Designing a nanobody against MAD2B

The target is the mitotic spindle assembly checkpoint protein MAD2B from Neoheterodontei. The site is mostly helical, a hydrophobic patch bordered by charged residues, with a loop and strands alongside.

Target sequence: MNTGEINKTAVGSDIFAEFLETSIHLILYNRLLYPPGVFERRKKYNVPVQMCLHPDVNGYISKVIGGVKDMVARGDVSMVTMVVLDQAQNPLERFVFELGKPTENERDDQYMFRLEDALRAFLLKLSVADSLLKPLPEDCSWAVHVHTRESTADKFIQTQSVQDFTWVPADEKQTTLRNASLLPLKTADTALLKMQMFVEESSLKDQT

Starting nanobody: EVQLVESGGGLVQAGGSLRLSCVASGIDIPLQLLAWYRQPPGNERDWVATILAGLTVYADSVKGRFTVSRDNAKNTLYLQMNSLEPEDTATYYCWDFDYDIWGQGTLVTVSS

Folding the sequences together gives this model.
């Protein structure tokens, strides 16, 4: 086992986990999934962001992120999504974080960005995405899905509940959106992390 | 074809001001994430400032002295640099995140 390769994977997973955690808090704020009064302004990569301070919500997010970080560090994750669900548990929006294998040959990439620069760009894109998405109905919920590389078929997992952090198979009807609109972002390909982010918005929102 | 062309660099004394321009063609600037970077002589390219829609963010080293803005009618990104210091000497580049393209750069030299 190459110690250098293990260290790069661990560093990449830490960075992704931190970015994902920041993104989840920001999405919760921007999409009004919790009242704005439970958030506190913070700064990440020089971008203003929001952090939910409600102990139960913040604790849940931290636990989910811990599990995702461990799976990413083992190389088991191809995709993480944050899905927003209506009262009937239909998926309305999916914020997709797609992971790829980092490029090993840095000399051929004259336009490769520093990782922090790319993460800043993604957070700014998230900050503007709210103005491009249609309003959510009242009383939406949300979940985090992880697509693992262990399966030859699409497999998404999620935590069972806010009190039980056991990972179980996700509800298949919530893992894809039909007729979704896309808000694409550019792939960031660095020595430590390759990531693509986009948002899928369901046509179900047009019926309000 | 998408292109970015910087201009406005030159020699300026410490404490002075300079405004750089980046003219874009083939893209719709209002929806693009655009940034300024700089490369000091013999050093790596460093981030300076970024703009997306009405949101602006700055590196700590330039906050309060530099202002990024744009003119959508002219498809032009600006960097207003005030209170210049010799450490601001660099080639300044504009960058479009979505297209991953850079301009040719414009040299700013700040004399002490």
């Amino acid at each position: 086992m190459n110690t250098g390769e293990i260290n790069k994977t661990a560093v990449g997973s830490d960075i992704f986990a931190e970015f994902l955690e920041t993104s989840i808090h920001l999405i919760l704020y921007n999409r009004l999934l919790y009242p704005p009064g439970v958030f506190e302004r913070r700064k990440k990569y020089n971008v203003p962001v929001q952090m939910c301070l409600h102990p139960d919500v913040n604790g849940y997010i931290s636990k989910v992120i811990g599990g995702v970080k461990d799976m990413v560090a083992r190389g088991d994750v191809s995709m993480v999504t944050m899905v927003v669900l209506d009262q009937a548990q239909n998926p309305l929006e999916r914020f997709v974080f797609e992971l790829g294998k980092p490029t090993e040959n840095e000399r051929d990439d004259q336009y490769m960005f520093r990782l922090e620069d790319a993460l800043r760009a993604f957070l700014l894109k998230l900050s503007v995405a709210d103005s491009l998405l249609k309003p959510l109905p009242e009383d939406c919920s949300w979940a985090v899905h992880v697509h693992t590389r262990e399966s030859t078929a699409d497999k998404f997992i999620q935590t069972q509940s806010v009190q039980d952090f056991t990972w179980v198979p996700a509800d298949e009807k919530q893992t894809t959106l039909r007729n979704a609109s896309l808000l694409p972002l550019k792939t960031a390909d660095t020595a430590l992390l390759k990531m693509q982010m986009f948002v899928e918005e369901s046509s179900l929102k047009d019926q309000t | 074809e998408v292109q970015l062309v910087e201009s406005g660099g030159g020699l300026v004394q410490a404490g002075g001001s300079l405004r750089l321009s980046c003219v874009a063609s083939g893209i719709d600037i209002p929806l693009q994430l655009l940034a300024w970077y700089r490369q000091p002589p013999g050093n790596e390219r460093d981030w300076v400032a970024t703009i997306l829609a009405g949101l602006t963010v700055y590196a700590d080293s330039v906050k309060g002295r530099f202002t990024v803005s744009r003119d959508n009618a002219k498809n032009t990104l600006y960097l207003q640099m005030n209170s210049l210091e010799p450490e601001d000497t660099a080639t300044y580049y504009c960058w479009d995140f979505d297209y991953d393209i850079w301009g040719q750069g414009t040299l700013v030299t700040v004399s002490s």

Numbering is sequential along each chain, with no antibody scheme. Initially, the nanobody's CDR1 and CDR2 cover target Ala121, Leu124, Lys125 and Val128, its framework meets target Asn46, Asp117 and Arg120, and CDR3 reaches target Lys125 and Lys186. All structures and binding changes here are computed predictions, not measurements. Substituted residues always belong to the nanobody, and their contact partners to the target.

1. Leu31→Thr + Asp98→Gly + Asp100→Asn alters CDR1 and CDR3. Leu31 has no steady contact, Asp98 forms a salt bridge with Lys125, and Asp100 grazes Tyr111. The result is a predicted loss, with no reliable pose. Removing the bridge may contribute, but the substitutions cannot be separated.

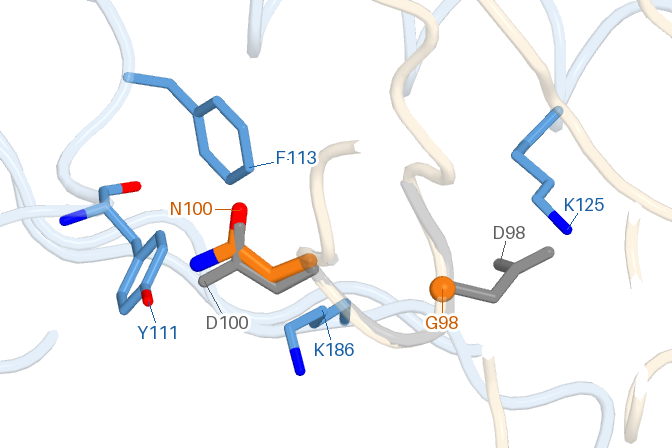
Asp98→Gly + Asp100→Asn overlaid on the earlier pose, with old side chains gray, new ones orange, and target Tyr111, Phe113, Lys125 and Lys186 blue. In every panel, a dashed line is a polar contact in that particular model; the text follows the consensus of the predictions, so the two can differ.

2. Leu52→Phe enlarges a CDR2 residue lying against Leu124, Lys125 and Val128. A predicted loss follows relative to the start. The nanobody cannot be placed confidently, perhaps because the ring is too bulky so close to the helix.

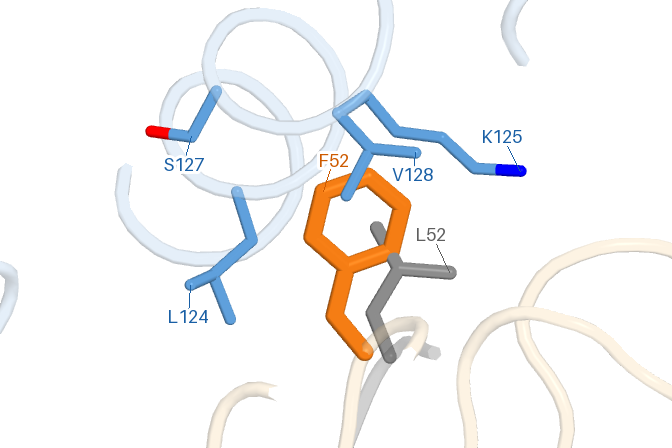
Leu52→Phe on the earlier pose, beside target Leu124, Lys125 and Val128.

3. Asp100→Lys reverses the charge of the CDR3 residue brushing Tyr111. Against the start, this is a predicted loss. The pose is uncertain, though a positive charge may be unwelcome near target Lys186.

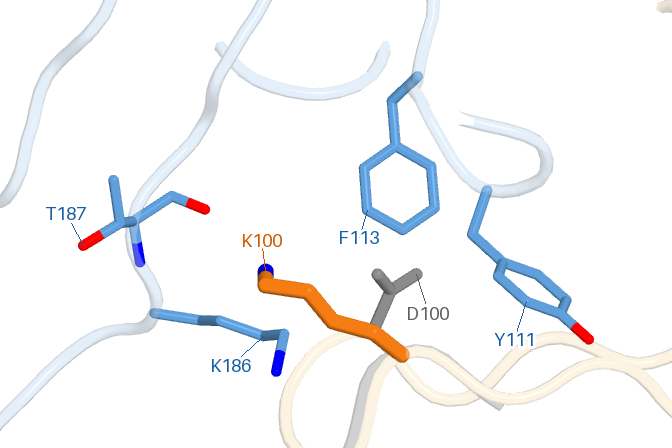
Asp100→Lys on the earlier pose, near target Tyr111, Phe113 and Lys186.

4. Asp98→Trp puts a large aromatic in place of the acid paired with Lys125. It brings a predicted loss, so the starting design stays. No dependable pose emerges, and either the missing charge or the added bulk could be responsible.

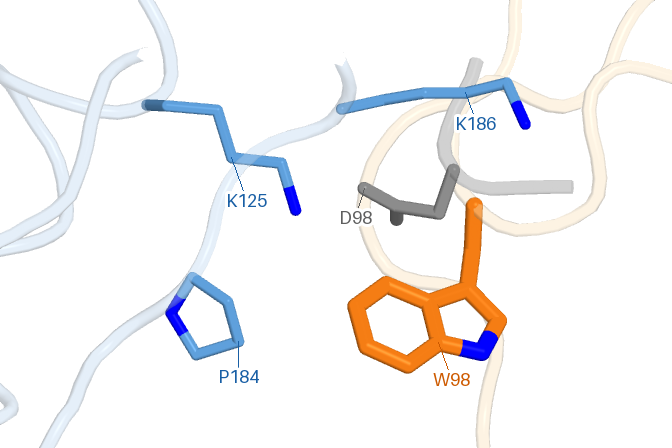
Asp98→Trp on the earlier pose, with target Lys125, Pro184 and Lys186.

5. Leu52→Val shortens the side chain touching Leu124, Lys125 and Val128. The predicted gain is large, and this becomes the best design so far. Val52 keeps Leu124 and Val128, while nanobody Leu31 now packs against Val128 and Leu132 and makes a backbone hydrogen bond to Lys125. The smaller residue probably lets CDR1 settle onto the helix, which also fits the loss with phenylalanine.

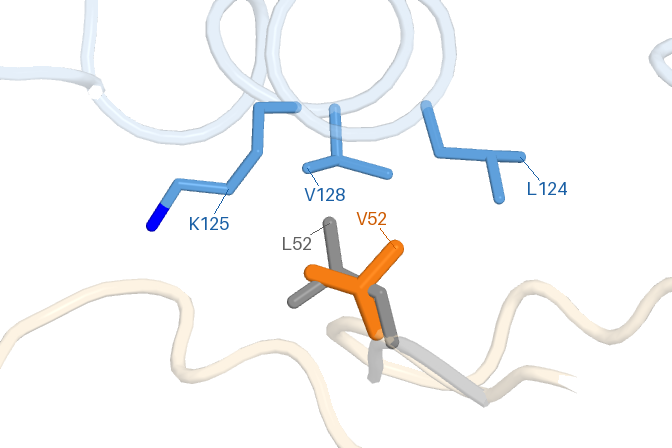
Leu52→Val beside target Leu124, Lys125 and Val128.

6. Asp98→Trp, now in the Val52 background, again replaces the salt bridge partner of Lys125. This time the predicted loss is large, and the pose is unresolved. Two backgrounds thus suggest that a small acid suits this lysine better than a bulky ring.

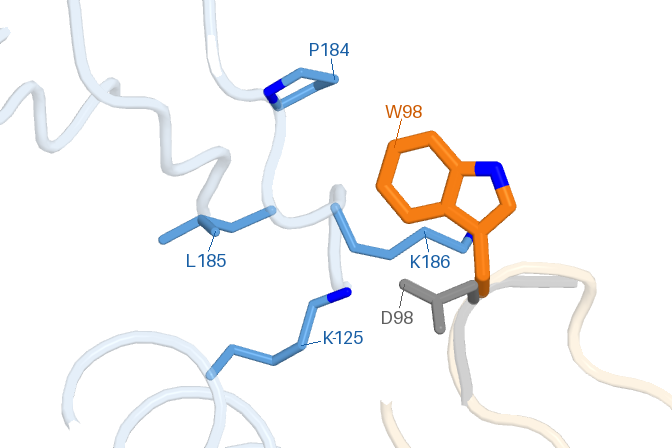
Asp98→Trp on the earlier pose, near target Lys125, Leu185 and Lys186.

7. Ala53→Gly + Asp98→Gly + Asp100→Asn changes residues that touch Val128, bridge to Lys125 and rest on Phe113, respectively. The variant shows a large predicted loss and cannot be docked confidently. Lost contacts and the flexibility of two new glycines are both plausible causes.

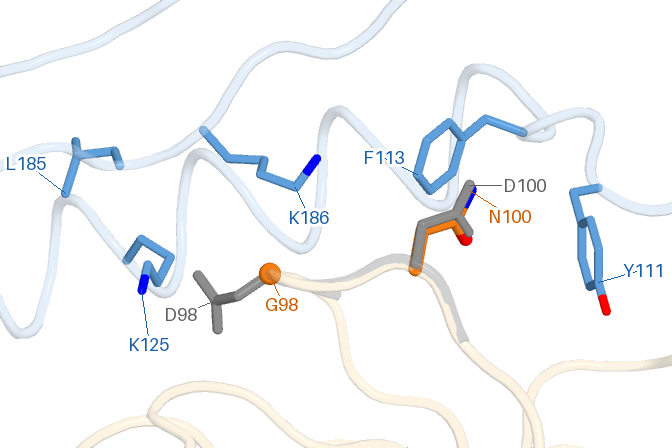
Asp98→Gly + Asp100→Asn on the earlier pose, with target Phe113, Lys125 and Lys186.

8. Leu31→Trp enlarges the CDR1 residue that lies on Val128 and Leu132 and bonds through its backbone to Lys125. A large predicted loss results, with no trustworthy pose. Tryptophan is also hydrophobic, so size or shape is the likelier problem.

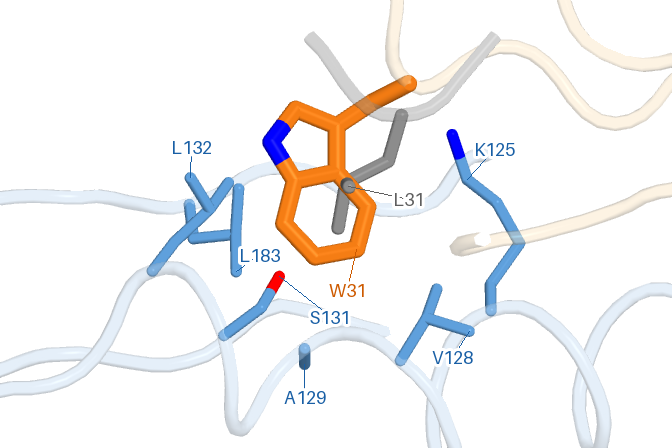
Leu31→Trp on the earlier pose, against target Lys125, Val128 and Leu132.

9. Phe97→Asp exchanges a CDR3 ring contacting Phe113, Ala121, Phe122, Lys125 and Lys186 for a small acid. It gives a predicted gain and is carried forward with Val52. Asp97 packs against Lys186 alone and forms a salt bridge with it. Pairing that charge appears to be worth more than the ring's broad contact.

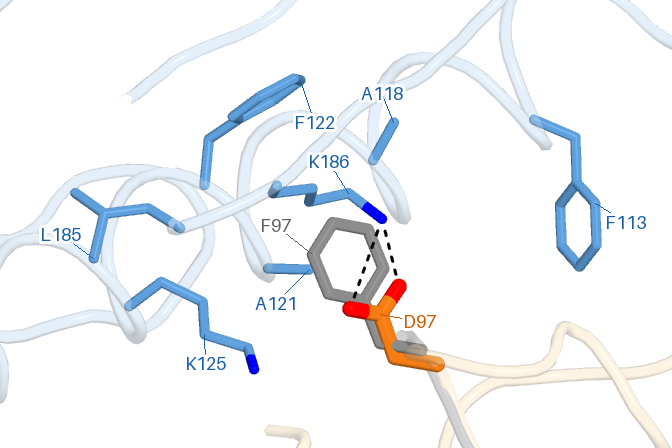
Phe97→Asp among target Phe113, Ala121, Phe122, Lys125 and Lys186.

10. Leu31→Lys + Leu33→Val + Asp97→Gln alters three interface residues. Leu31 lies on Lys125, Val128 and Leu132, Leu33 on Ala121, Leu124 and Lys125, and Asp97 pairs with Lys186. The outcome is a large predicted loss against the best design so far. With no reliable pose, poorer hydrophobic packing and the missing salt bridge both remain suspects.

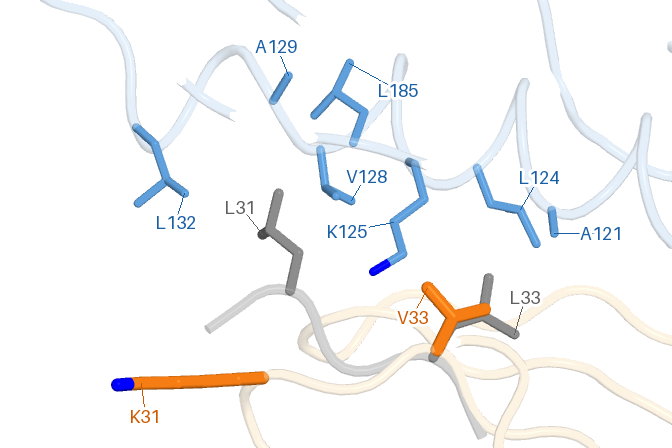
Leu31→Lys + Leu33→Val on the earlier pose, along target Ala121, Leu124, Lys125, Val128 and Leu132.

11. Leu31→Asp puts an acid where leucine meets Lys125, Val128 and Leu132. This is a predicted loss. Asp31 holds no steady contact, and nanobody Leu55 also loses its packing on Leu124. A carboxylate probably suits this hydrophobic patch poorly, even with a lysine nearby.

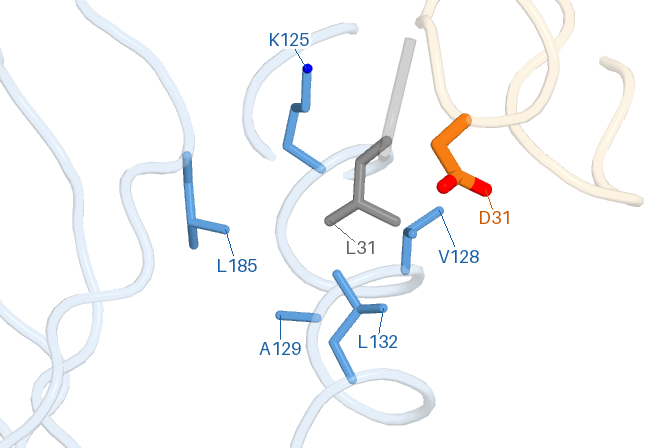
Leu31→Asp near target Lys125, Val128 and Leu132.

12. Gln32→Lys + Ala53→Tyr + Leu55→Gly spans CDR1 and CDR2. Gln32 has no stable partner, Ala53 touches Val128, and Leu55 covers Leu124 and Val128. There is a large predicted loss, and placement becomes uncertain. Stripping away the leucine could explain it, as could the tyrosine's bulk or the added charge.

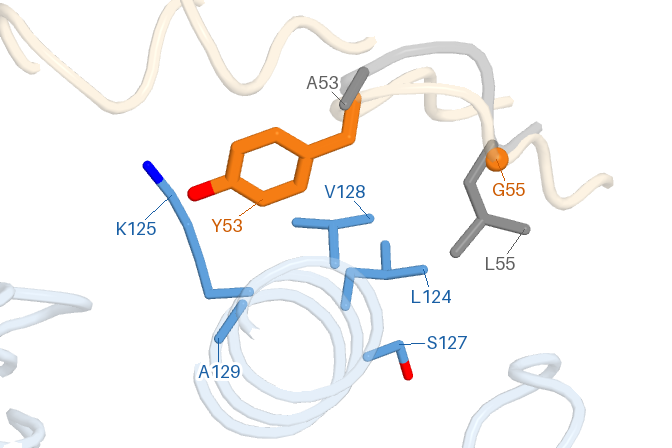
Ala53→Tyr + Leu55→Gly on the earlier pose, by target Leu124, Ser127 and Val128.

13. Ala53→Lys + Gly54→Asp + Asp100→Gly changes one residue touching Val128 and two that currently lack steady contacts. Together they yield a predicted gain, and all three join the best design so far. Lys53 retains Val128 and reaches Ser131, while Asp54 and Gly100 have no stable partners. The lysine's longer reach may help, but no variant isolates it.

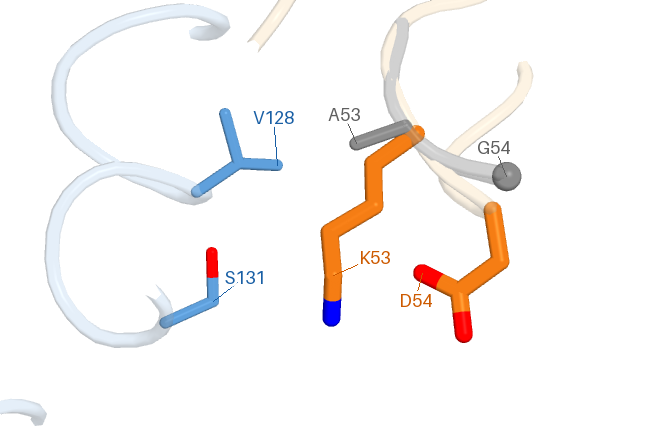
Ala53→Lys + Gly54→Asp beside target Val128 and Ser131.

14. Leu31→Asn places a polar amide of similar size at the residue packed against Val128 and Leu132 and backbone-bonded to Lys125. The predicted loss is large. No convincing pose remains, which suggests that this patch needs a nonpolar partner as well as one of suitable size.

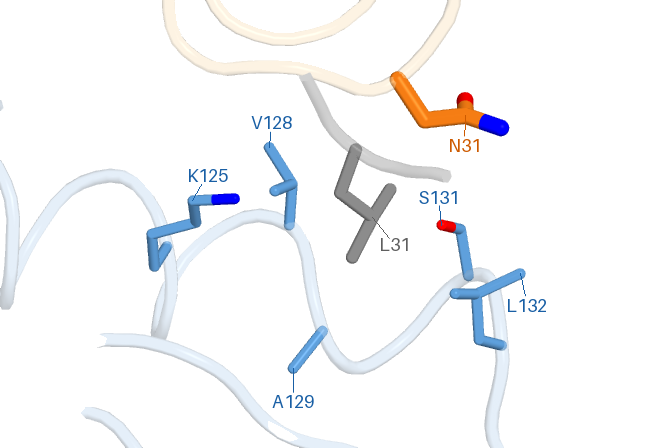
Leu31→Asn on the earlier pose, facing target Lys125, Val128 and Leu132.

15. Leu31→Val + Gln32→Asp + Thr50→Val shortens that same leucine, charges its uncommitted neighbor, and removes the hydroxyl from a CDR2 residue resting on Leu124. The combination produces a large predicted loss and an unresolved pose. Val31 may fall short of Leu132, although the other substitutions could matter as much.

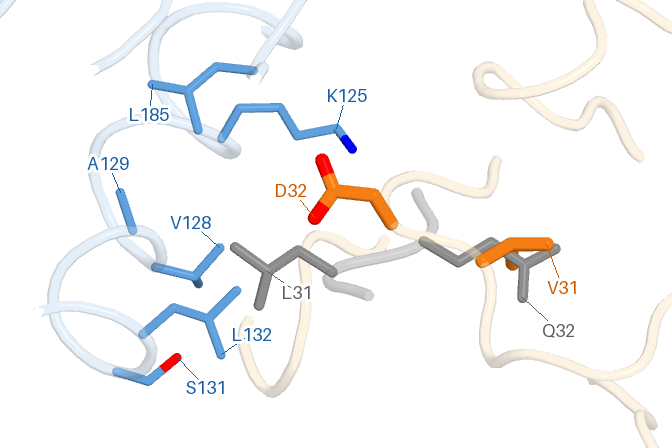
Leu31→Val + Gln32→Asp on the earlier pose, near target Lys125, Val128 and Leu132.

16. Gln32→Ile makes a CDR1 position without steady contacts hydrophobic. Predicted binding is essentially unchanged, and Gln32 stays. Ile32 only skims Lys125, probably too lightly to matter.

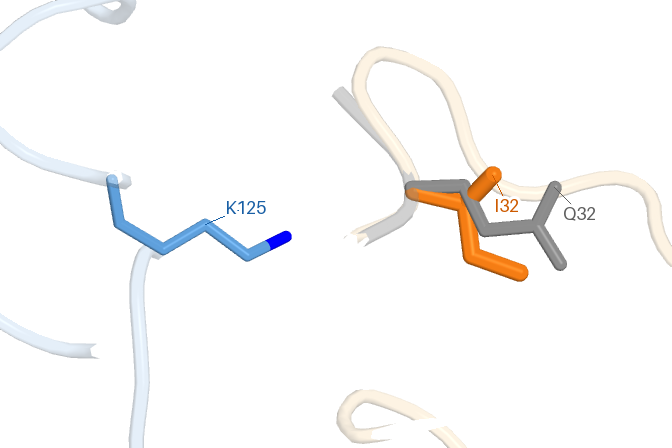
Gln32→Ile beside target Lys125.

17. Tyr58→Ser + Asp97→His + Gly100→Arg alters CDR2 and CDR3. Tyr58 makes a backbone hydrogen bond to Asn46, Asp97 bridges to Lys186, and Gly100 has no regular partner. A large predicted loss follows, without a dependable pose. Removing an acid while adding an arginine near target Lys186 is a plausible cause, though not isolated.

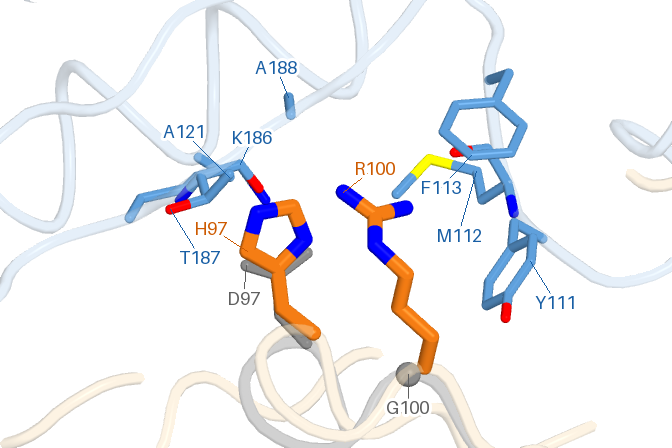
Asp97→His + Gly100→Arg on the earlier pose, with target Tyr111, Phe113 and Lys186.

18. Tyr58→Arg changes only the CDR2 residue whose backbone bonds to Asn46. The prediction is about level, so Tyr58 is retained. Arg58 makes the same bond, which presumably depends little on the side chain.

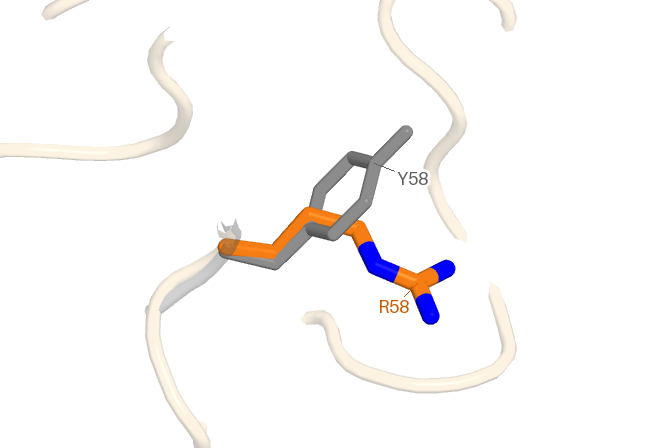
Tyr58→Arg, with no target residue close enough to draw.

The best design overall is variant 13, carrying Leu52→Val + Ala53→Lys + Gly54→Asp + Phe97→Asp + Asp100→Gly. It shows a large predicted gain over the start, with a confidently modelled interface.

Final nanobody: EVQLVESGGGLVQAGGSLRLSCVASGIDIPLQLLAWYRQPPGNERDWVATIVKDLTVYADSVKGRFTVSRDNAKNTLYLQMNSLEPEDTATYYCWDDDYGIWGQGTLVTVSS

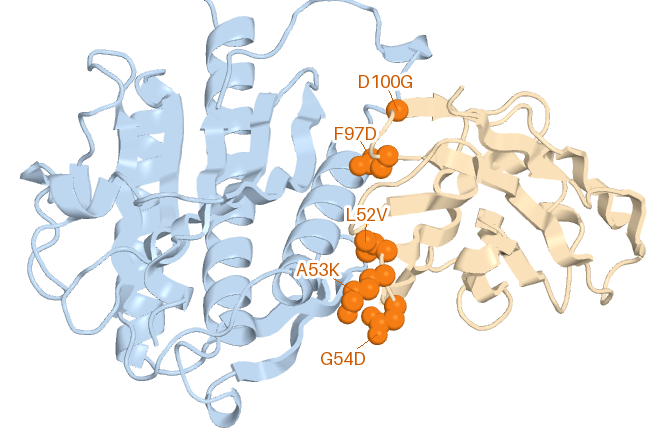
The final complex, with the target pale blue, the nanobody pale orange and side chains that differ from the start as orange spheres.

On this target, the predictions favor closely fitted aliphatic side chains over target Leu124, Val128 and Leu132. Nanobody position 52 does best with valine, ahead of leucine and phenylalanine, and position 31 with leucine. Nanobody Leu33, Thr50, Lys53, Leu55 and Val57 extend this surface, while its Tyr37, Trp47, Asp60 and Tyr58 backbone hold the region around target Asn46, Asp117 and Arg120. The individual worth of those supporting contacts is untested.

In CDR3, the predictions favor small acids, with Asp97 facing target Lys186 and Asp98 facing target Lys125. Nanobody positions 32 and 58 each tolerate the single substitution tried, without benefit. The predictions disfavor extra bulk at 52, polar or oversized residues at 31, a positive charge at 100, and giving up either salt bridge.